User: The target is the bacterial acetyltransferase YpeA: MAPDSDIGIRAATIDDLAAIFHLGEKVFTSQEVSNLYRTWDEYEVTALFNSEPEHLVVAEAKGRVVGFAMGTTIEKARSAWNYGHLLWLGIDPDFARQGIGGRLFERFREVMESGGVRMLLVDTQADNHAAIDFFRRRGFENPTDHVYMTLNLRKDEA
The starting minibinder is: SFEEALERLKRILGEEYPEILLNIIEREARAGRLTERSREILEDLAEGLTPEQRARYERIKAIAQQ

Predicted structure:
Amino acid sequence: MAPDSDIGIRAATIDDLAAIFHLGEKVFTSQEVSNLYRTWDEYEVTALFNSEPEHLVVAEAKGRVVGFAMGTTIEKARSAWNYGHLLWLGIDPDFARQGIGGRLFERFREVMESGGVRMLLVDTQADNHAAIDFFRRRGFENPTDHVYMTLNLRKDEA
Amino acid sequence: SFEEALERLKRILGEEYPEILLNIIEREARAGRLTERSREILEDLAEGLTPEQRARYERIKAIAQQ
């Protein structure tokens, strides 16, 4: 296990995409689908890196990507505020509990702030207490519950 | 391997592959951050470009030679 001083936080480059794809598949596809509104999609990752490269940040240990944060900006036509949305924050499980998630978030926040973002949004399942606690410790407030419901229009078919 | 990653990107991006990769590589070139891998991707793109994409490809090559 590398010491904390050996882990660097930096902007992603094209050379990082393969490692990001691998890590995202490892971290985000091993969980059950929650609410069916967001699934890991490498096309979305590449498209966002193409359009908003500064919003994809990686954690590197000895030449390996061991974590990343990625998000996008939201411009609301009737608001004076620019919003940022943290979409993915993933850490290699072998490097968990070393503060890497916090360092990735802080760099992501700094990049968003420097670009004029006034408010950051994050979403997670209401029963994901670890994620909720993580974000509360970093200043997120005012959680709002949403209900997603489904109607299976094909349940009568064989 | 890098070759496997490149083939994966081609499959994922399909017809958008040349345009997206040229945009990313041009951005890296203007920042003075072209890598050997980025140059390999650029060479791989050389065939099959539209006239507009070829003009962009040539601009990237000019930047990279400075």
Where do they meet?

Advisor: The binder's helices cover a mostly helical site. There the target offers nonpolar Ile14, Ala18, Phe21 and Phe49, acidic Asp15, Glu25 and Glu42, and polar Tyr43, Thr46 and Asn50. All structures and outcomes here are computer predictions, not measurements.

Replaced residues are always the binder's, and the partners they touch are the target's. Each mutant is built on and compared with the baseline, the best design so far.

User: Arg8 lies against target Phe21 and forms salt bridges with Glu25 and Glu42. What does Arg8Lys do?

Advisor: By the model, this mutant is more likely to bind, and it becomes the baseline. Lys8 touches only Glu42, keeping that salt bridge, while binder Glu28 reaches Thr13 and binder Ser38 hydrogen-bonds to Asp15. A small adjustment of the whole interface may explain the gain.

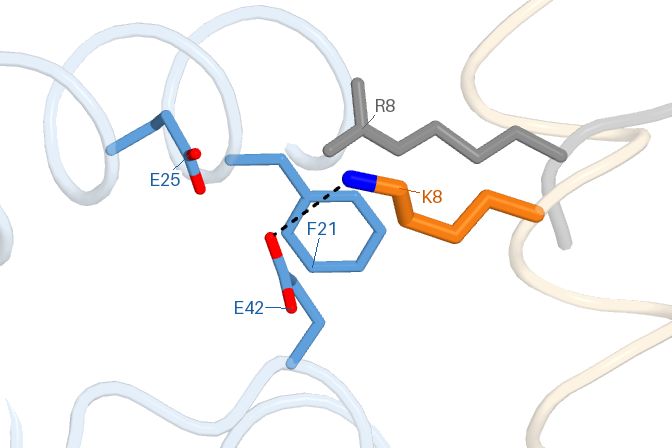
Arg8Lys, with the old side chain gray, the new one orange, and target Phe21, Glu25 and Glu42 blue. Only one of the repeated predictions is pictured each time, with dashes for its possible hydrogen bonds; some don't hold up in repeat predictions, and the text doesn't count them.

User: Leu9 rests on target Phe21 and Thr46. What about Leu9Ile?

Advisor: Predicted binding becomes far less likely, with no reliable placement of the binder. Isoleucine branches nearer the backbone and may fit poorly in these surroundings.

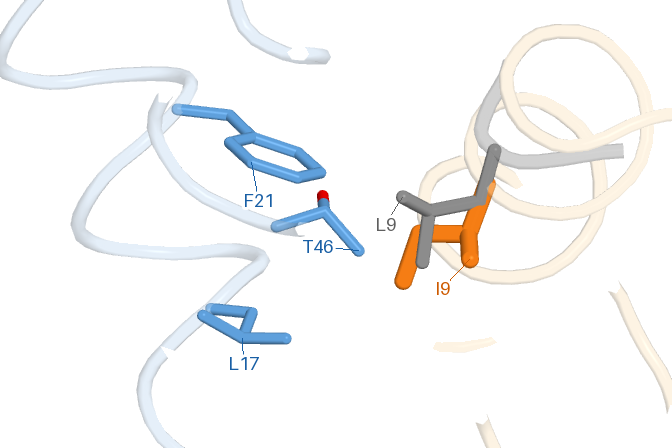
Leu9Ile beside target Leu17, Phe21 and Thr46.

User: And Ile12Lys, where isoleucine contacts Glu42 and Tyr43?

Advisor: The model finds it far less likely to bind and settles on no arrangement. This baseline may depend on isoleucine's nonpolar packing.

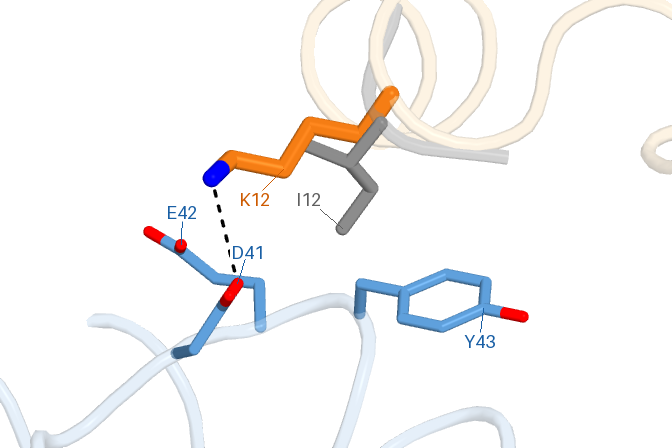
Ile12Lys near target Asp41, Glu42 and Tyr43.

User: Leu13, next door, touches Tyr43 and Thr46. How does Ile12Ala with Leu13Phe fare?

Advisor: The predicted chance of binding drops sharply, leaving no dependable complex. Alanine could leave a gap, or phenylalanine could crowd the surface.

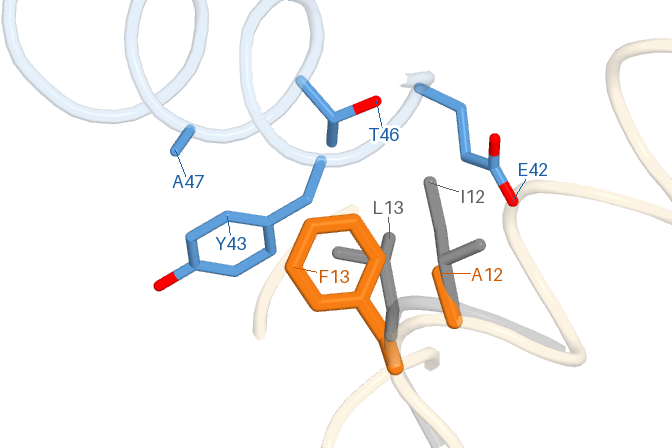
Ile12Ala and Leu13Phe with target Glu42, Tyr43 and Thr46.

User: What about Leu9Gly, Glu16Thr and Arg37Tyr? Leu9 meets target Phe21 and Thr46, Glu16 hydrogen-bonds to Tyr43, and Arg37 grazes Asp15.

Advisor: This mutant is far less likely to bind, by the model, and its position is uncertain. Glycine removes packing and tends to destabilize helices, though any of the three could be responsible.

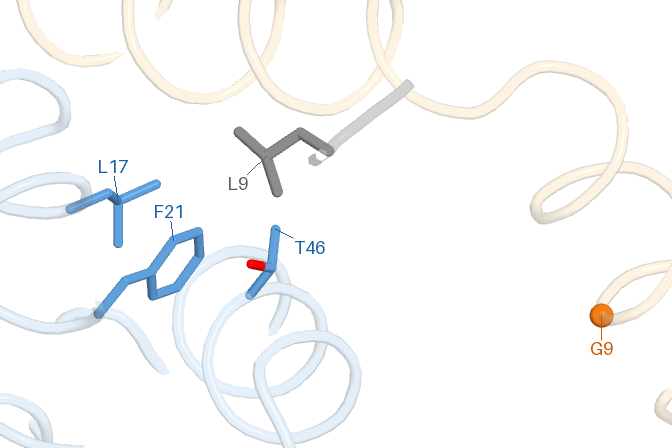
Leu9Gly overlaid on the baseline pose, near target Phe21 and Thr46.

User: Ala5 touches Ala18, and Ile12 touches Glu42 and Tyr43. What if Ala5Tyr accompanies Ile12Lys?

Advisor: The pair is predicted to be more likely to bind, and both replacements join the baseline. Tyr5 spreads across target Leu17, Ala18, Phe21 and Glu42 and hydrogen-bonds to Thr46. Lys12 keeps isoleucine's partners and adds a salt bridge to Asp41. The backbone of binder Ser1 bonds to His22, while binder Lys8 loses its salt bridge.

Since Ile12Lys alone fares badly, tyrosine makes the difference, probably by anchoring the first helix.

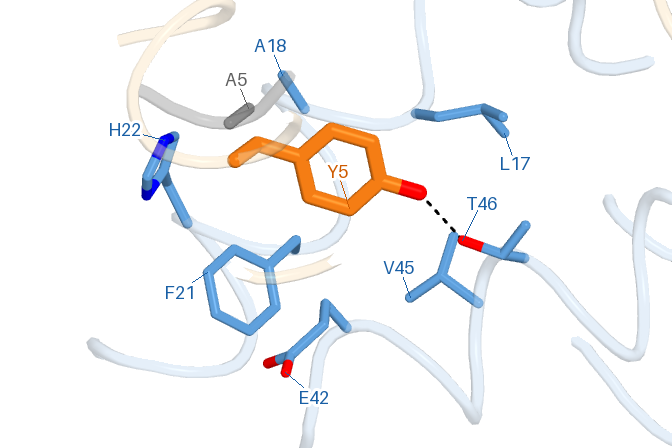
Ala5Tyr among target Leu17, Ala18, Phe21, Glu42 and Thr46.

User: Arg27 hydrogen-bonds to the backbone of Phe49 and Asn50 and touches Pro53. Glu28 lies on Ile14, and Thr35 bonds to and leans on Asp15. What follows from Arg27Gln, Glu28Met and Thr35Ser?

Advisor: Binding is far less likely in the prediction. Met28 still touches Ile14 and Ser35 still bonds to Asp15, but Gln27 retains only the Asn50 backbone bond. Losing arginine's reach is a plausible, unisolated cause.

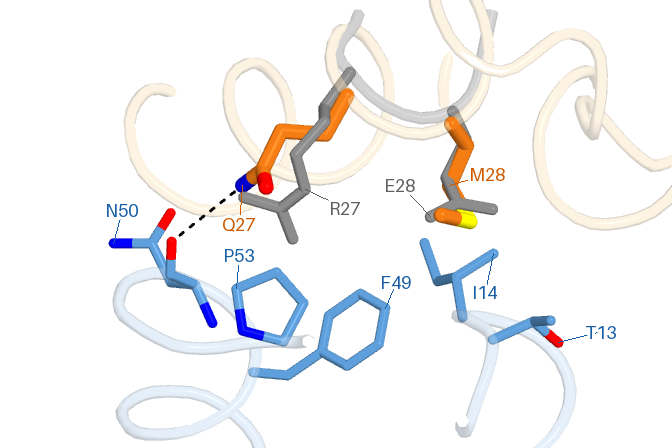
Arg27Gln and Glu28Met with target Ile14, Phe49, Asn50 and Pro53.

User: Phe2 covers Asp15 and Ala18, and Leu9 now meets Glu42 and Thr46. How about Phe2Asp with Leu9Ile?

Advisor: The model rates this far less likely to bind and cannot place it reliably. Aspartate may be repelled by Asp15, and isoleucine may still fit poorly.

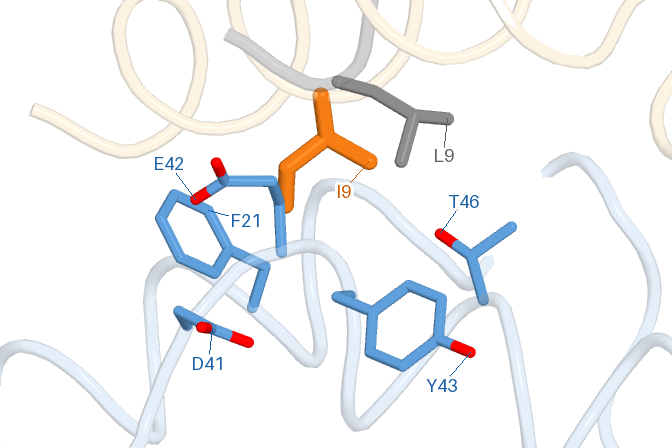
Leu9Ile overlaid on the baseline pose, near target Glu42 and Thr46.

User: And Phe2Trp, at that same Asp15 and Ala18 contact, with Ser38His, where serine skims Ile14 and Asp15?

Advisor: This one is less likely to bind, by the model. Trp2 keeps only Ala18, His38 leans on Ile14, and binder Arg37 gains a salt bridge to Asp15. However, binder Ile24 and Glu28 leave Ile14, and Thr35 loses its hydrogen bond. The larger rings may displace more useful contacts.

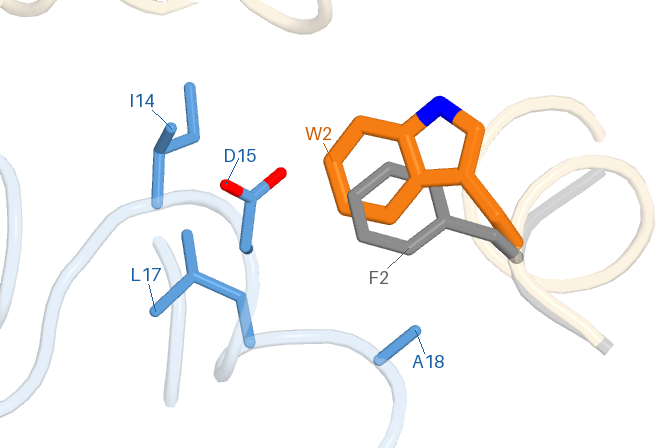
Phe2Trp beside target Ile14, Asp15 and Ala18.

User: Leu9 contacts Glu42 and Thr46, Leu21 only brushes Ile14, and Ile24 meets Ile14, Phe49 and Asn50. What do Leu9Ile, Leu21Phe and Ile24Met do together?

Advisor: They make predicted binding far more likely, and all three enter the baseline. Ile9 keeps leucine's partners. Binder Phe21 settles against Ile14 and Thr46, and Met24 adds Thr46 to its predecessor's contacts.

A broad ring and a flexible chain plausibly fill this patch better, though no replacement can be credited alone. Isoleucine's effect at position 9 evidently depends on its surroundings.

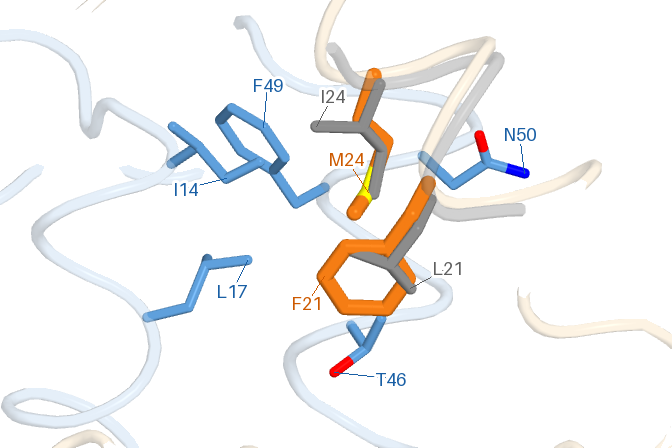
Leu21Phe and Ile24Met with target Ile14, Thr46, Phe49 and Asn50.

User: Leu13 rests on Tyr43, and Ile25 hardly reaches Ile14. What about Leu13Gln with Ile25Arg?

Advisor: The model gives a far lower chance of binding and no trustworthy complex. Both replacements put polar groups in nonpolar positions, which may disturb the interface or the binder's own core.

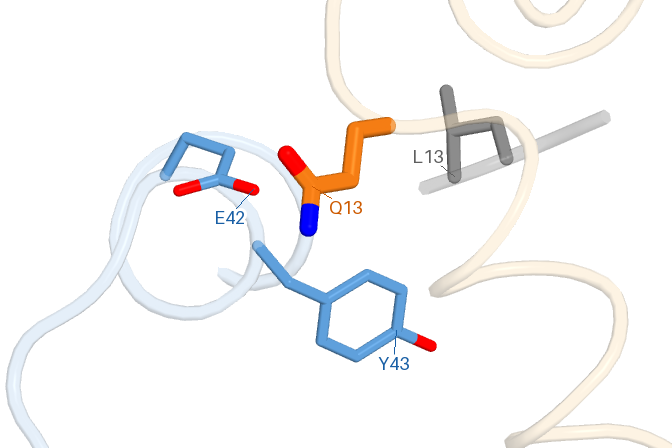
Leu13Gln overlaid on the baseline pose, near target Glu42 and Tyr43.

User: Suppose Tyr5Ala, Lys8Arg and Ile9Leu restore three starting residues. Tyr5 spans target Leu17, Ala18, Phe21, Glu42 and Thr46, Lys8 touches target Phe21 and Glu42, and Ile9 meets Glu42 and Thr46.

Advisor: That mutant is far less likely to bind, by the model. Ala5 reaches only Ala18, and binder Phe21 loses Ile14. Arg8 forms a salt bridge with Glu42 and Leu9 adds target Phe21, apparently without making up for the missing tyrosine.

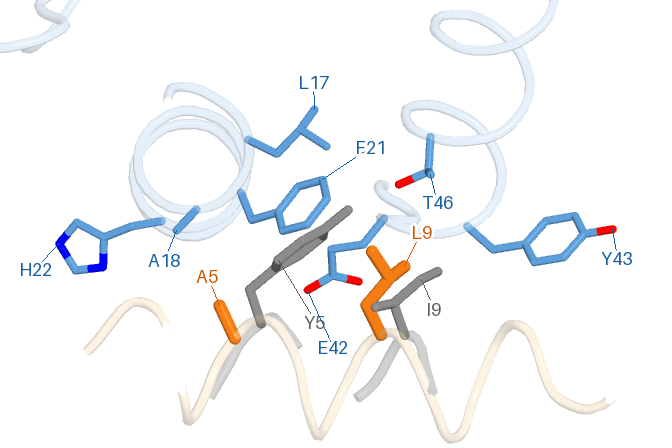
Tyr5Ala and Ile9Leu near target Ala18, Phe21, Glu42 and Thr46.

User: Lys12 pairs with Asp41 and lies along Tyr43, while Arg37 touches Asp15. What happens with Lys12Val and Arg37Ser?

Advisor: Binding becomes far less likely, according to the model, which finds no clear placement. Removing two positive charges beside acidic target residues may be the reason.

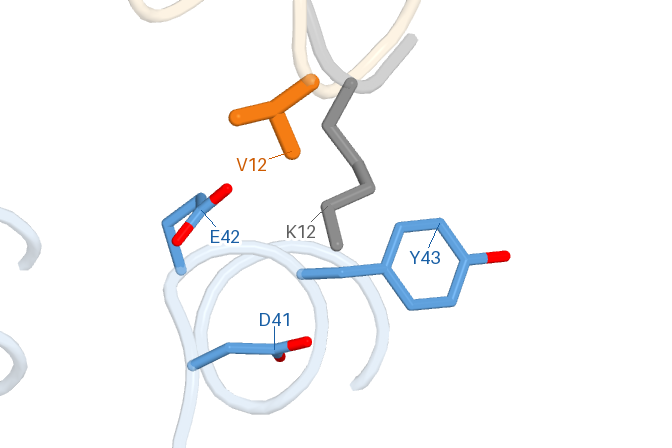
Lys12Val overlaid on the baseline pose, near target Asp41 and Tyr43.

User: And Lys12Ala, at that Asp41 and Tyr43 contact, with Arg27Gln, where arginine holds Phe49, Asn50 and Pro53?

Advisor: The predicted likelihood of binding falls steeply. Ala12 merely grazes Glu42, Gln27 scarcely reaches Asn50 and Pro53, and binder Phe21 loses Ile14. A salt bridge and the backbone hydrogen bonds vanish together, probably loosening both helices' hold.

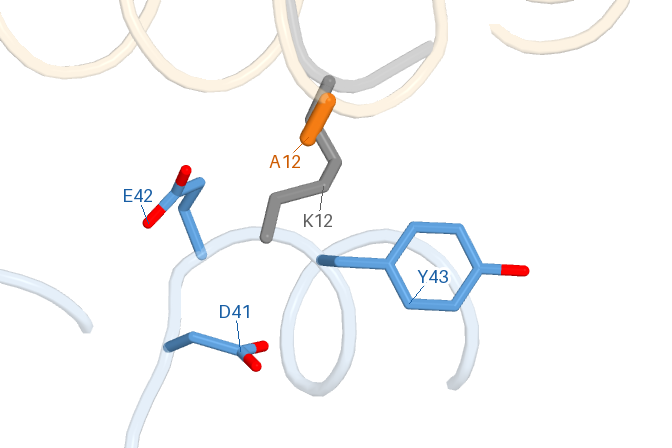
Lys12Ala beside target Asp41, Glu42 and Tyr43.

User: Ile20 touches Asn50, binder Phe21 covers Ile14 and Thr46, and Ser38 skims Ile14 and Asp15. How do Ile20Val, Phe21Glu and Ser38Glu fare?

Advisor: They leave the design far less likely to bind in the model, with no convincing arrangement. Possible causes include burying a charge against Ile14 and placing another near Asp15.

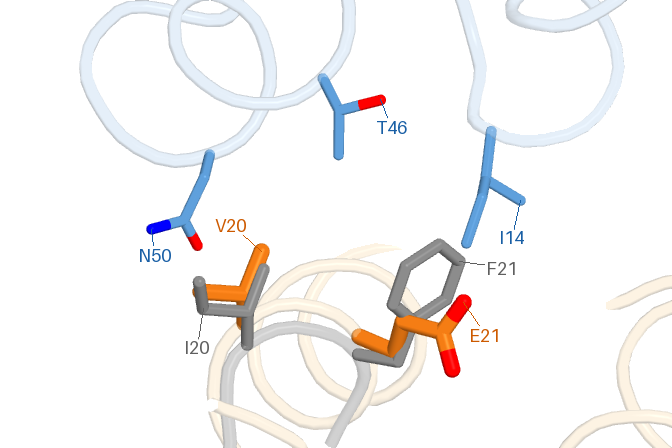
Ile20Val and Phe21Glu overlaid on the baseline pose, near target Ile14, Thr46 and Asn50.

User: What about Tyr5Asn alone, given tyrosine's contacts with target Leu17, Ala18, Phe21, Glu42 and Thr46?

Advisor: By the model, it is far less likely to bind. The binder shifts, leaving Asn5 just brushing Asn50, and binder Ser1, Lys8 and Ile9 each lose a contact. This single replacement supports tyrosine's role as an anchor.

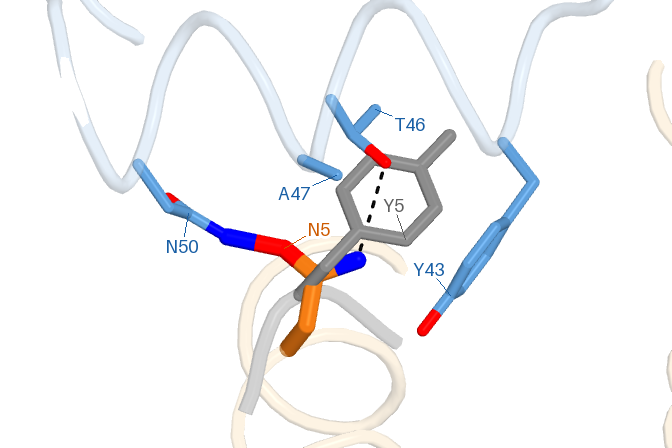
Tyr5Asn with the old binder laid onto the new pose, near target Thr46 and Asn50.

User: Lys8 lies against target Phe21 and Glu42, and Ile9 against Glu42 and Thr46. What do Lys8Asn and Ile9His do?

Advisor: The prediction makes binding far less likely and leaves the placement unresolved. Short asparagine may lose lysine's packing, and polar histidine may not suit isoleucine's space.

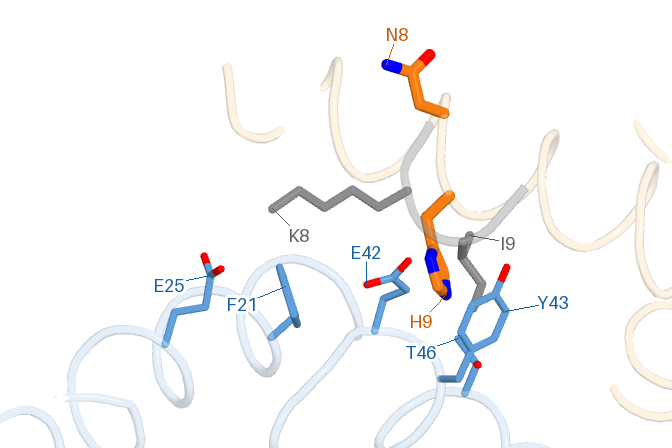
Lys8Asn and Ile9His with target Phe21, Glu42 and Thr46.

User: And Lys8Glu alone, facing the same target Phe21 and Glu42?

Advisor: It is less likely to bind, by the model. Glu8 still touches Glu42, putting like charges together, while binder Tyr5 loses target Phe21 and binder Lys12 loses Tyr43. Repulsion probably unsettles the neighboring contacts.

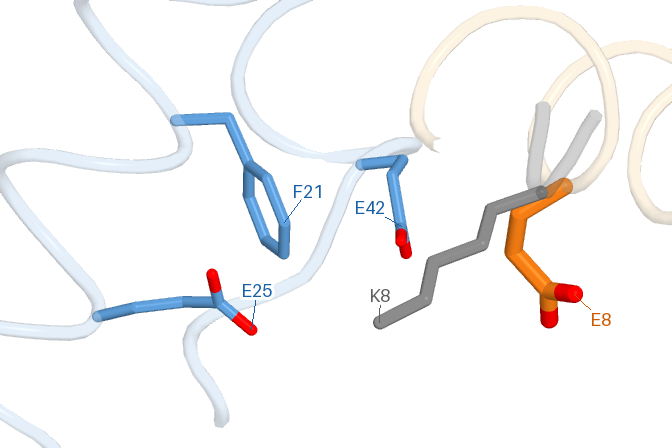
Lys8Glu near target Phe21, Glu25 and Glu42.

User: Ile25 makes only a glancing contact with Ile14. What about Ile25Pro?

Advisor: The mutant is predicted to be far less likely to bind, and no reliable complex emerges. That faint contact hardly explains it. Proline lacks a backbone hydrogen-bond donor and probably disrupts the second helix.

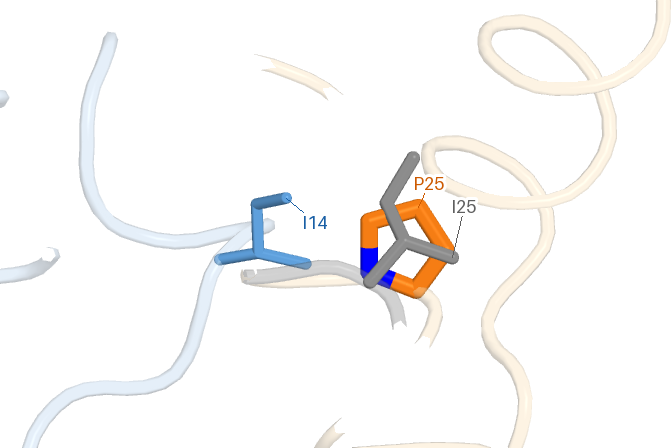
Ile25Pro overlaid on the baseline pose, near target Ile14.

User: Which design is best overall, and what does this target want?

Advisor: The best carries Ala5Tyr, Arg8Lys, Leu9Ile, Ile12Lys, Leu21Phe and Ile24Met. It has a confidently predicted interface and, by the model, is far more likely to bind than the start.

Its sequence is: SFEEYLEKIKRKLGEEYPEIFLNMIEREARAGRLTERSREILEDLAEGLTPEQRARYERIKAIAQQ

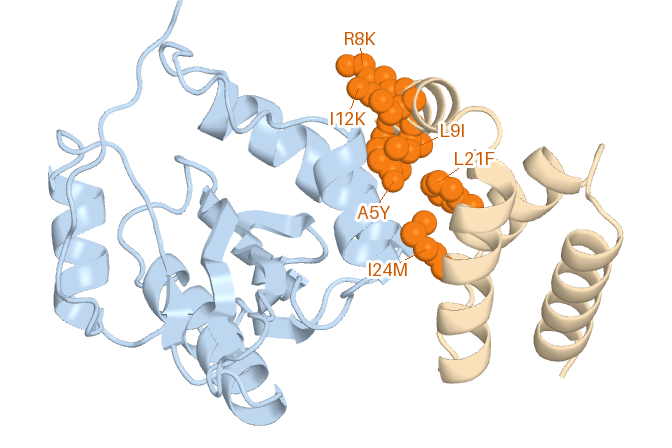
The final complex, with the target pale blue, the binder pale orange, and side chains that differ from the start as orange spheres.

The predictions favor two well-packed regions. One centers on tyrosine at binder position 5, covering target Leu17, Ala18 and Phe21 and hydrogen-bonding to Thr46. The other has bulky nonpolar residues at binder positions 21 and 24, over target Ile14 and Thr46.

Around these, they favor lysine at binder position 8 near Glu42, lysine at 12 near Asp41 once Tyr5 is present, and arginine at 27 reaching the backbone of Phe49 and Asn50. Binder positions 9 and 13 appear to suit aliphatic side chains, with isoleucine at 9 succeeding only alongside binder Phe21 and Met24. Apart from positions 5 and 8, these preferences rest largely on combined replacements.

The predictions argue against shrinking binder Tyr5, adding negative charge beside the target's acidic residues, putting polar groups in the packed regions, and introducing proline into the second helix.